The target is a YopX protein domain-containing protein from Flavobacteriales, and the sequence shown may be only one domain of it.

Target: MIIEDLVGKYNIIGNNQDAEKHTYKGVLSLVLDANKRIVAKWVINNEQEQKGTGFFKNNILVINFNYKGADKNIYKGVVVYKCISKDILEGFWSEKHGNPLYLGEERCFRTKENQLLN

Starting nanobody, the first template: QVQLVESGGGLVQAGGSLRLSCTASGRTSILKIVAWFRQAPGKERDRVSAINLDSGSTWYHDSVKGRFTISRDNAKNTVYLQMNSLKPEDTAVYYCAARRYPASRNGLYMDYWGQGTQVTVSS

The two are predicted to dock like this:
């Protein structure tokens, strides 16, 4: 699997970085920039946009993500995806300000483009 | 623990105003964010507005910008939602919720929830 195989859009399902594992849904978009770097964009629960840049090696995709909170400050974290196939990513994440005893989880499933165009 | 109690809901005609209150009790010093959510029948719960209790910074959903104002009175452990120019589509149960962390990757996650107050906007 090569880095170009990851480009596209994915539906995501995730769990919070907490003991109760509260779930969320969203969309992840992956593209390559002019320097062949992974650029990620998430929209979580149709409201919260997040972005990041990352790298790929040995079927592992690592992305440093950030987003603006309600207080307009920038919040940061890291997500690590195991790239099971071109269509399925399985990952875990942690935010800098989050509880270090827990990891968030996130699974990504590639979307068919005709479904997104509707 | 922390308890949140909403008040100020009711019936109002379109174009009217209401002010919702959320009073916190218990270990309120651990709270960093208070948010208002709403849920209309048959719809998912949406976040309407939020305030950082330390900085006073605010957030508004696009559907309420310019009409709703969130504010706080830290001395009374109370957060307000001033709702002006109300429309029938604002009809919902409004919930106060609070969180111990300033932000979350899941922006809808909250540690504590109130029981809700009904707002009904008639035409």
């Amino acid at each position: 699997m090569i880095i170009e195989d990851l480009v596209g859009k994915y539906n995501i399902i995730g769990n919070n970085q907490d003991a109760e594992k509260h779930t969320y849904k969203g969309v992840l978009s992956l593209v390559l920039d002019a320097n062949k770097r992974i650029v990620a964009k998430w929209v979580i629960n149709n409201e919260q946009e997040q972005k990041g840049t990352g790298f790929f090696k040995n079927n592992i995709l690592v992305i440093n993500f950030n987003y603006k909170g309600a207080d307009k400050n920038i919040y940061k974290g890291v997500v690590v995806y195991k790239c099971i196939s071109k269509d399925i990513l399985e990952g875990f994440w942690s935010e800098k300000h989050g509880n270090p005893l827990y990891l968030g989880e996130e699974r990504c499933f590639r979307t068919k483009e005709n479904q997104l165009l509707n | 623990q922390v308890q949140l109690v909403e008040s100020g809901g009711g019936l109002v005609q379109a174009g009217g105003s209401l002010r919702l209150s959320c009073t916190a009790s218990g270990r309120t010093s651990i709270l960093k964010i208070v948010a208002w959510f709403r849920q209309a029948p048959g719809k998912e719960r949406d976040r309407v507005s939020a305030i950082n209790l330390d900085s006073g910074s605010t957030w508004y959903h696009d559907s309420v910008k310019g009409r709703f104002t969130i504010s706080r009175d830290n001395a009374k452990n109370t957060v307000y939602l001033q709702m002006n120019s109300l429309k029938p589509e604002d009809t919902a149960v409004y919930y106060c919720a609070a969180r111990r962390y300033p932000a979350s990757r899941n922006g809808l996650y909250m540690d504590y929830w109130g029981q809700g107050t009904q707002v009904t906007v008639s035409s």

Every structure and every binding outcome below was computed from modeled complexes of the two proteins; none was measured.

## Round 1: A103->V and Y109->F

Two CDR3 swaps were made together, A103->V and Y109->F. For this variant, binding to the target probably deteriorated. In the template, A103 packed on the target's Y67 and Y75, while Y109 lay against its N16, D18 and H22. The model gave no reliable placement for either new side chain. Valine's extra bulk may have crowded the tyrosines, but the pair cannot be separated. The template stayed as it was.

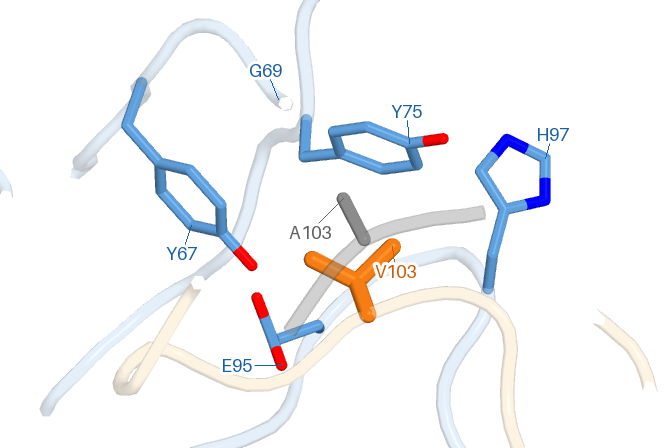
A103->V is shown with the old side chain in gray, the new one in orange and the target's residues, including Y67 and Y75, in blue. In every panel, a dashed line is a polar contact in that particular model; only those that persist from model to model count as bonds in the text.

## Round 2: R105->S

This CDR3 swap was made alone. Our calculations indicated that R105->S disfavored complex formation with the target. The arginine had formed a salt bridge with the target's E106, hydrogen-bonded to Q50, and packed on Q50, F65 and W93. With serine, the model no longer settled on a dependable pose. The likely reason is that serine is short and uncharged, so it could replace neither the salt bridge nor the broad packing. R105 was kept.

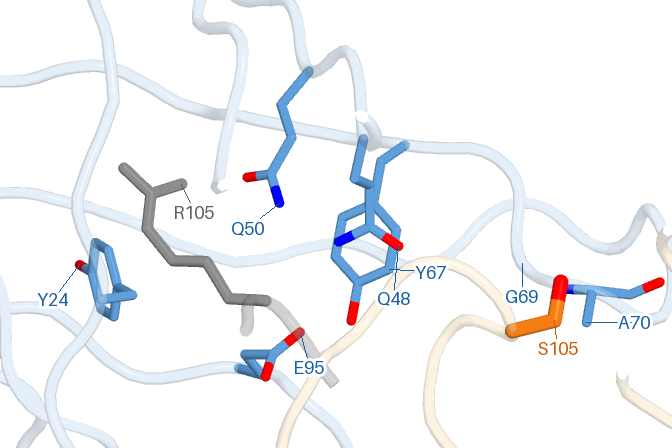
R105->S is laid onto the earlier design's pose, near the target's Q50, Y67 and E95.

## Round 3: S104->Q

Next door in CDR3, S104->Q was evaluated, and the resulting binder was predicted to be looser on the target than the template. S104 had contributed through its backbone, which hydrogen-bonded to the target's Q48 and Y67. The glutamine variant had no trustworthy pose, so its contacts could not be compared. Perhaps the longer side chain disturbed a stretch that relied on its backbone. The serine stayed.

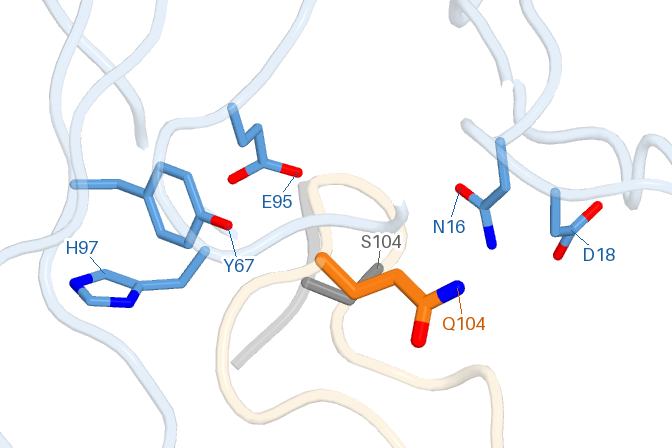
S104->Q is shown beside the target's N16, D18 and Y67.

## Round 4: N106->D

One CDR3 amide was exchanged for an acid. For the N106->D variant, binding to the target probably improved. N106 had packed on the target's N16 and Y24 and hydrogen-bonded to N45 and to the backbone of T23. D106 gave up the T23 bond, hydrogen-bonded to both N16 and N45, and still packed on Y24. Nearby, the binder's Y101 gained packing on G98 and its L108 on E47. The negative charge may suit this polar patch of the target. D106 entered the template.

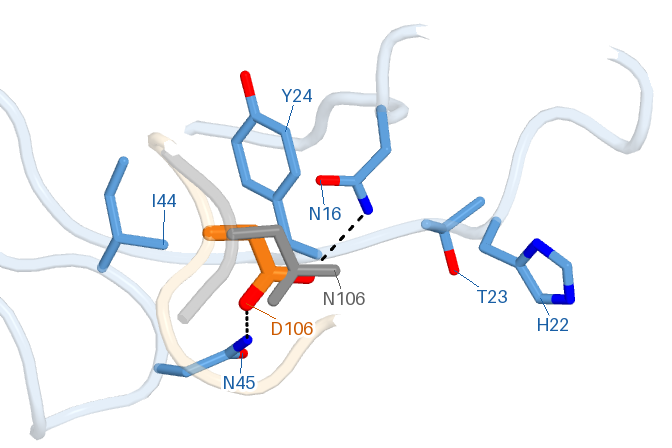
N106->D is shown with the target's N16, T23, Y24 and N45.

## Round 5: G107->R

G107, in CDR3, had no side chain and made only marginal contact with the target's Q48. Our calculations indicated that G107->R was about neutral toward complex formation with the target. The arginine packed on Q48 and hydrogen-bonded to it, and the binder's R105 gained a bond to Y24. Meanwhile N52 lost its hydrogen bond to D71, and L108 its packing on E47. Gains and losses may simply have offset each other. The template kept its glycine.

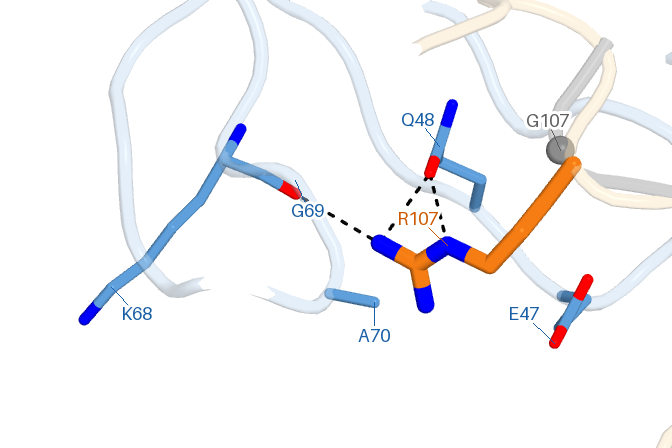
G107->R is shown near the target's E47, Q48 and G69.

## Round 6: Y101->F, G107->I and L108->D

Three CDR3 swaps, Y101->F, G107->I and L108->D, were evaluated together, and the resulting binder was predicted to be tighter on the target than the template. F101 kept the packing on the target's G98 and N99 and added P100. I107 packed on Q48, Y67 and G69, with a backbone hydrogen bond to Q48. D108 replaced a leucine that had packed on N45 and E47, and put a negative charge close to E47, which is not an obvious benefit. Elsewhere, R47 and S57 gained side-chain hydrogen bonds to the backbones of A70 and D71. The new nonpolar surface at 107 may have helped, but credit belongs to the set. All three swaps were carried forward.

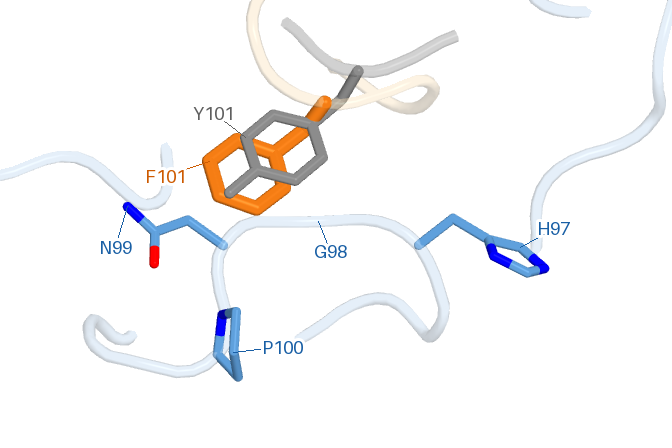
Y101->F is shown against the target's G98, N99 and P100.

## Round 7: R99->G

R99 sits at the start of CDR3 and only grazed the target's A70. For the R99->G variant, binding to the target probably deteriorated, and by a large margin. The glycine made no lasting contact. F101 and A103 picked up new contacts with the target's H97, but I33 lost its packing on D71, and R47 and S57 lost their bonds to the backbones of A70 and D71. R99's own slight contact does not explain so large a drop. The arginine was kept.

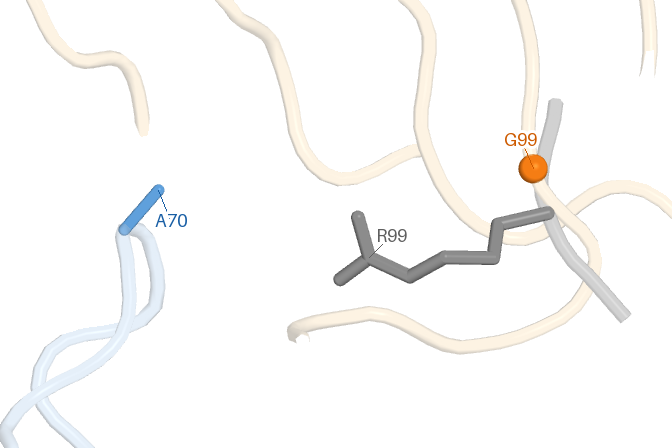
R99->G is shown near the target's A70.

## Round 8: I33->L and S104->H

A CDR1 swap, I33->L, was paired with a CDR3 swap, S104->H. Our calculations indicated that the pair favored complex formation with the target. L33 packed on the target's D71, just as I33 had. S104 had hydrogen-bonded to N16, with a backbone bond to Y67; H104 kept both, added a hydrogen bond to D18, and packed on N16 and H22. Histidine is larger than serine yet still polar, which probably suits this patch, although the two swaps were not tested apart. Both joined the template.

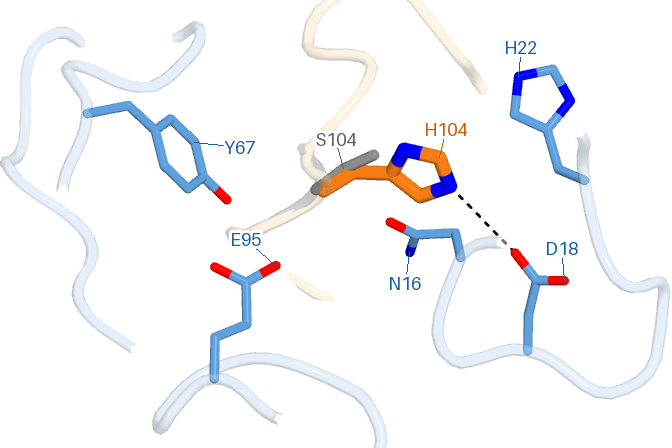
S104->H is shown with the target's N16, D18, H22 and Y67.

## Round 9: A103->P, I107->P and Y109->G

Three CDR3 swaps, A103->P, I107->P and Y109->G, were evaluated at once, and the resulting binder was predicted to be far looser on the target than the template. A103 had packed on the target's Y75, E95 and H97, I107 on Q48, Y67 and G69, and Y109 on H22. None of the replacements could be placed with confidence. Proline is rigid and cannot donate a backbone hydrogen bond, so two of them may have upset the loop. The template did not change.

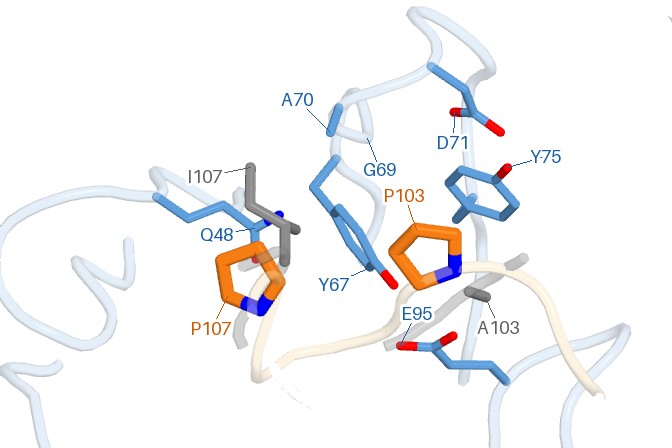
A103->P and I107->P are shown near the target's Q48, Y67, Y75 and E95.

## Round 10: R105->L, D106->N and Y109->D

This CDR3 set was R105->L, D106->N and Y109->D. For this variant, binding to the target probably deteriorated severely. R105 had bridged to the target's E106 and hydrogen-bonded to Y24 and Q50; D106 had bonded to H22 and N45; Y109 had packed on H22. The model offered no firm pose for the new trio. Leucine cannot form a salt bridge, which may account for part of the loss. All three template residues stayed.

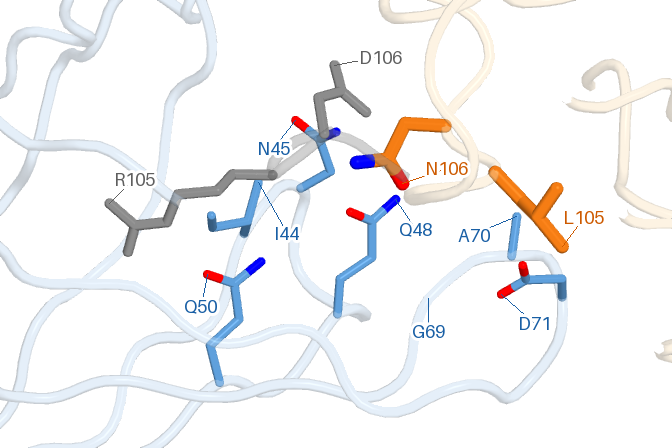
R105->L and D106->N are laid onto the earlier design's pose, near the target's N45, Q48 and Q50.

## Round 11: T58->I, R99->N and D108->N

T58->I in CDR2 was combined with R99->N and D108->N in CDR3. Our calculations indicated that the set strongly disfavored complex formation with the target. All three original residues had touched the target only lightly. N108 gained a hydrogen bond to E47, while I58 and N99 held no stable contact. As with R99->G, the bonds from R47 and S57 to the backbones of A70 and D71 disappeared. Those losses may have contributed, but the contacts do not show which swap was to blame. The template stood.

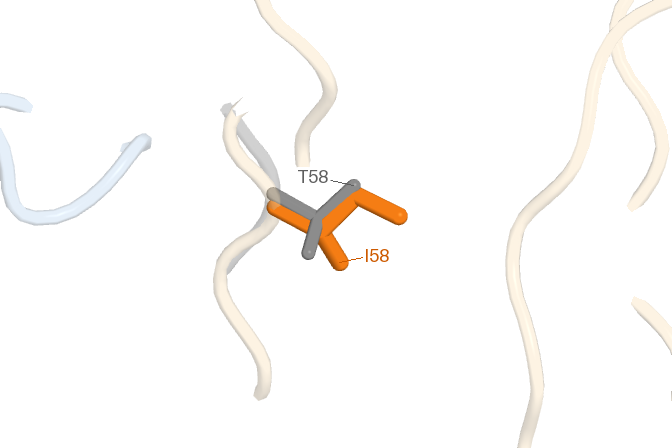
T58->I is shown; no target residue lies close enough to be drawn.

## Round 12: A103->S, H104->S and I107->G

Three CDR3 side chains were made small, by A103->S, H104->S and I107->G. The resulting binder was predicted to be far looser on the target than the template. S103 kept only Y75 of its former partners, S104 lost every contact with N16, D18 and H22, and G107 scarcely reached Q48. The whole binder shifted, and L33 lost its packing on D71. Removing so much side-chain surface probably weakened the hold of CDR3. The swaps were dropped.

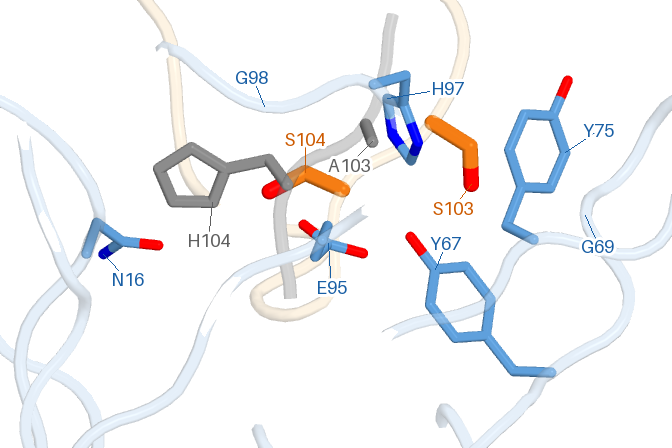
H104->S and A103->S are shown near the target's N16, Y67, Y75 and H97.

## Round 13: I107->V and Y109->F

Two conservative CDR3 swaps, I107->V and Y109->F, were made together. For this variant, binding to the target probably persisted about unchanged. V107 still packed on the target's Q48, Y67 and G69 and added A70, though the backbone bond to Q48 was gone. F109 packed on H22 as Y109 had. Both swaps kept a similar size and character, which fits the small effect. The template kept I107 and Y109.

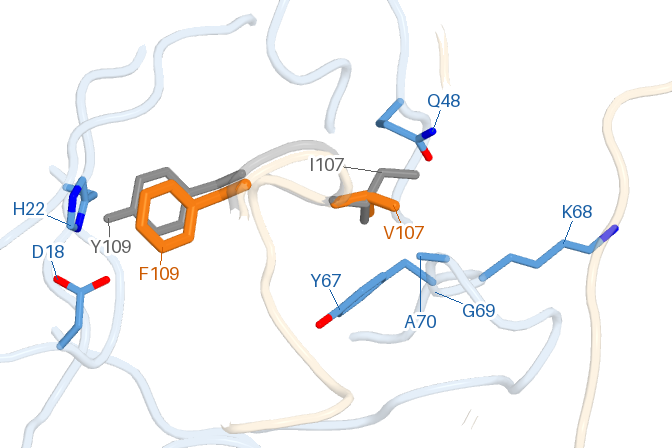
I107->V and Y109->F are shown near the target's H22, Q48, Y67 and G69.

## Round 14: S57->R

In CDR2, S57 hydrogen-bonded to the target's N73 and to the backbone of D71. Our calculations indicated that S57->R strongly disfavored complex formation with the target. R57 kept the bond to N73 but lost the one to D71. Arginine is much bulkier than serine and may not fit this close contact. S57 was kept.

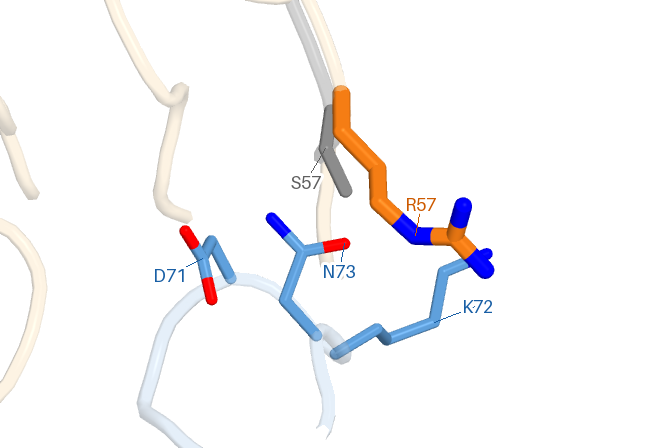
S57->R is shown with the target's D71, K72 and N73.

## Round 15: H104->S, D106->H and I107->G

Three neighbors in CDR3 were changed together: H104->S, D106->H and I107->G. The resulting binder was predicted to be far looser on the target than the template. The set removed H104's contacts with N16, D18 and H22, D106's hydrogen bonds to H22 and N45, and I107's packing on Q48, Y67 and G69. No clear pose emerged to replace them. Losing the acid at 106 may have hurt, but the set hides each share. The template was retained.

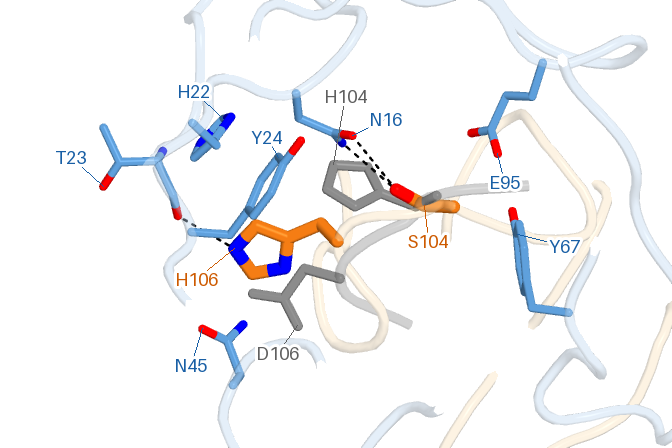
D106->H and H104->S are shown near the target's N16, H22, N45 and Y67.

## Round 16: F101->Y, H104->P and I107->L

The CDR3 set was F101->Y, H104->P and I107->L. For this variant, binding to the target probably deteriorated sharply. F101 had packed on the target's G98, N99 and P100, and the contacts of H104 and I107 were those described above. The new side chains had no well-defined positions. Proline cannot supply histidine's polar, aromatic side chain, a plausible part of the loss. The template again stayed.

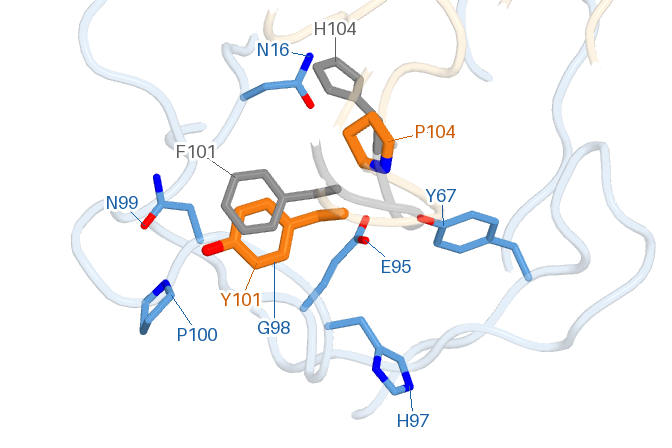
F101->Y and H104->P are shown near the target's N16, Y67, G98 and P100.

## The final design

The best design overall was the template formed in round 8, carrying I33->L, Y101->F, S104->H, N106->D, G107->I and L108->D. It was predicted to bind far better than the starting nanobody.

Final design: QVQLVESGGGLVQAGGSLRLSCTASGRTSILKLVAWFRQAPGKERDRVSAINLDSGSTWYHDSVKGRFTISRDNAKNTVYLQMNSLKPEDTAVYYCAARRFPAHRDIDYMDYWGQGTQVTVSS

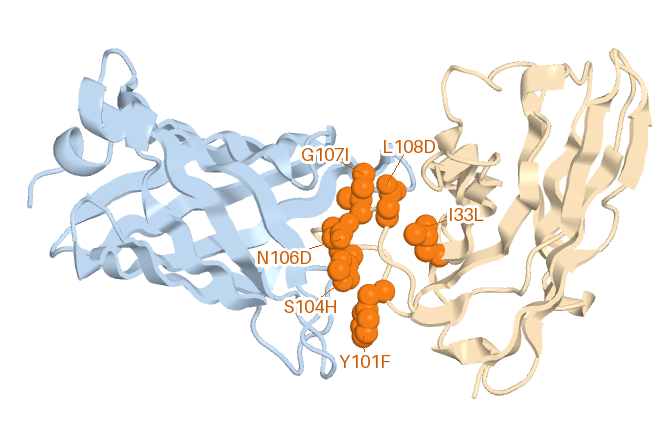
The whole final complex is shown with the target in pale blue, the binder in pale orange, and the side chains that differ from the start as orange spheres.

## What this target wants from a binder

The predictions favor a CDR3 that carries most of the interface. At 105 they favor arginine, which is long and positively charged, for the target's E106, Q50 and aromatic F65, Y67 and W93; serine alone was worse, and leucine failed within a set. At 106 they favor an acid facing H22 and N45. At 104, histidine looks best for N16, D18 and H22, though it arrived with I33->L.

Position 107 seems to want a branched nonpolar side chain, isoleucine or valine, against Q48, Y67 and G69. Arginine was merely neutral there in the earlier glycine template, and glycine, proline and leucine appeared only in sets that failed. An aromatic residue suits 109, where phenylalanine did about as well as tyrosine in round 13. Phenylalanine at 101 and alanine at 103 are reasonable to keep, but neither was isolated.

Outside the center of CDR3, the predictions favor a small, polar serine at 57, near D71 and N73, and warn against arginine there. They also favor keeping R99, even though its contacts do not explain why. Above all, they advise against removing the charge at 105, placing prolines in the middle of CDR3, or trimming several of its contact residues at once.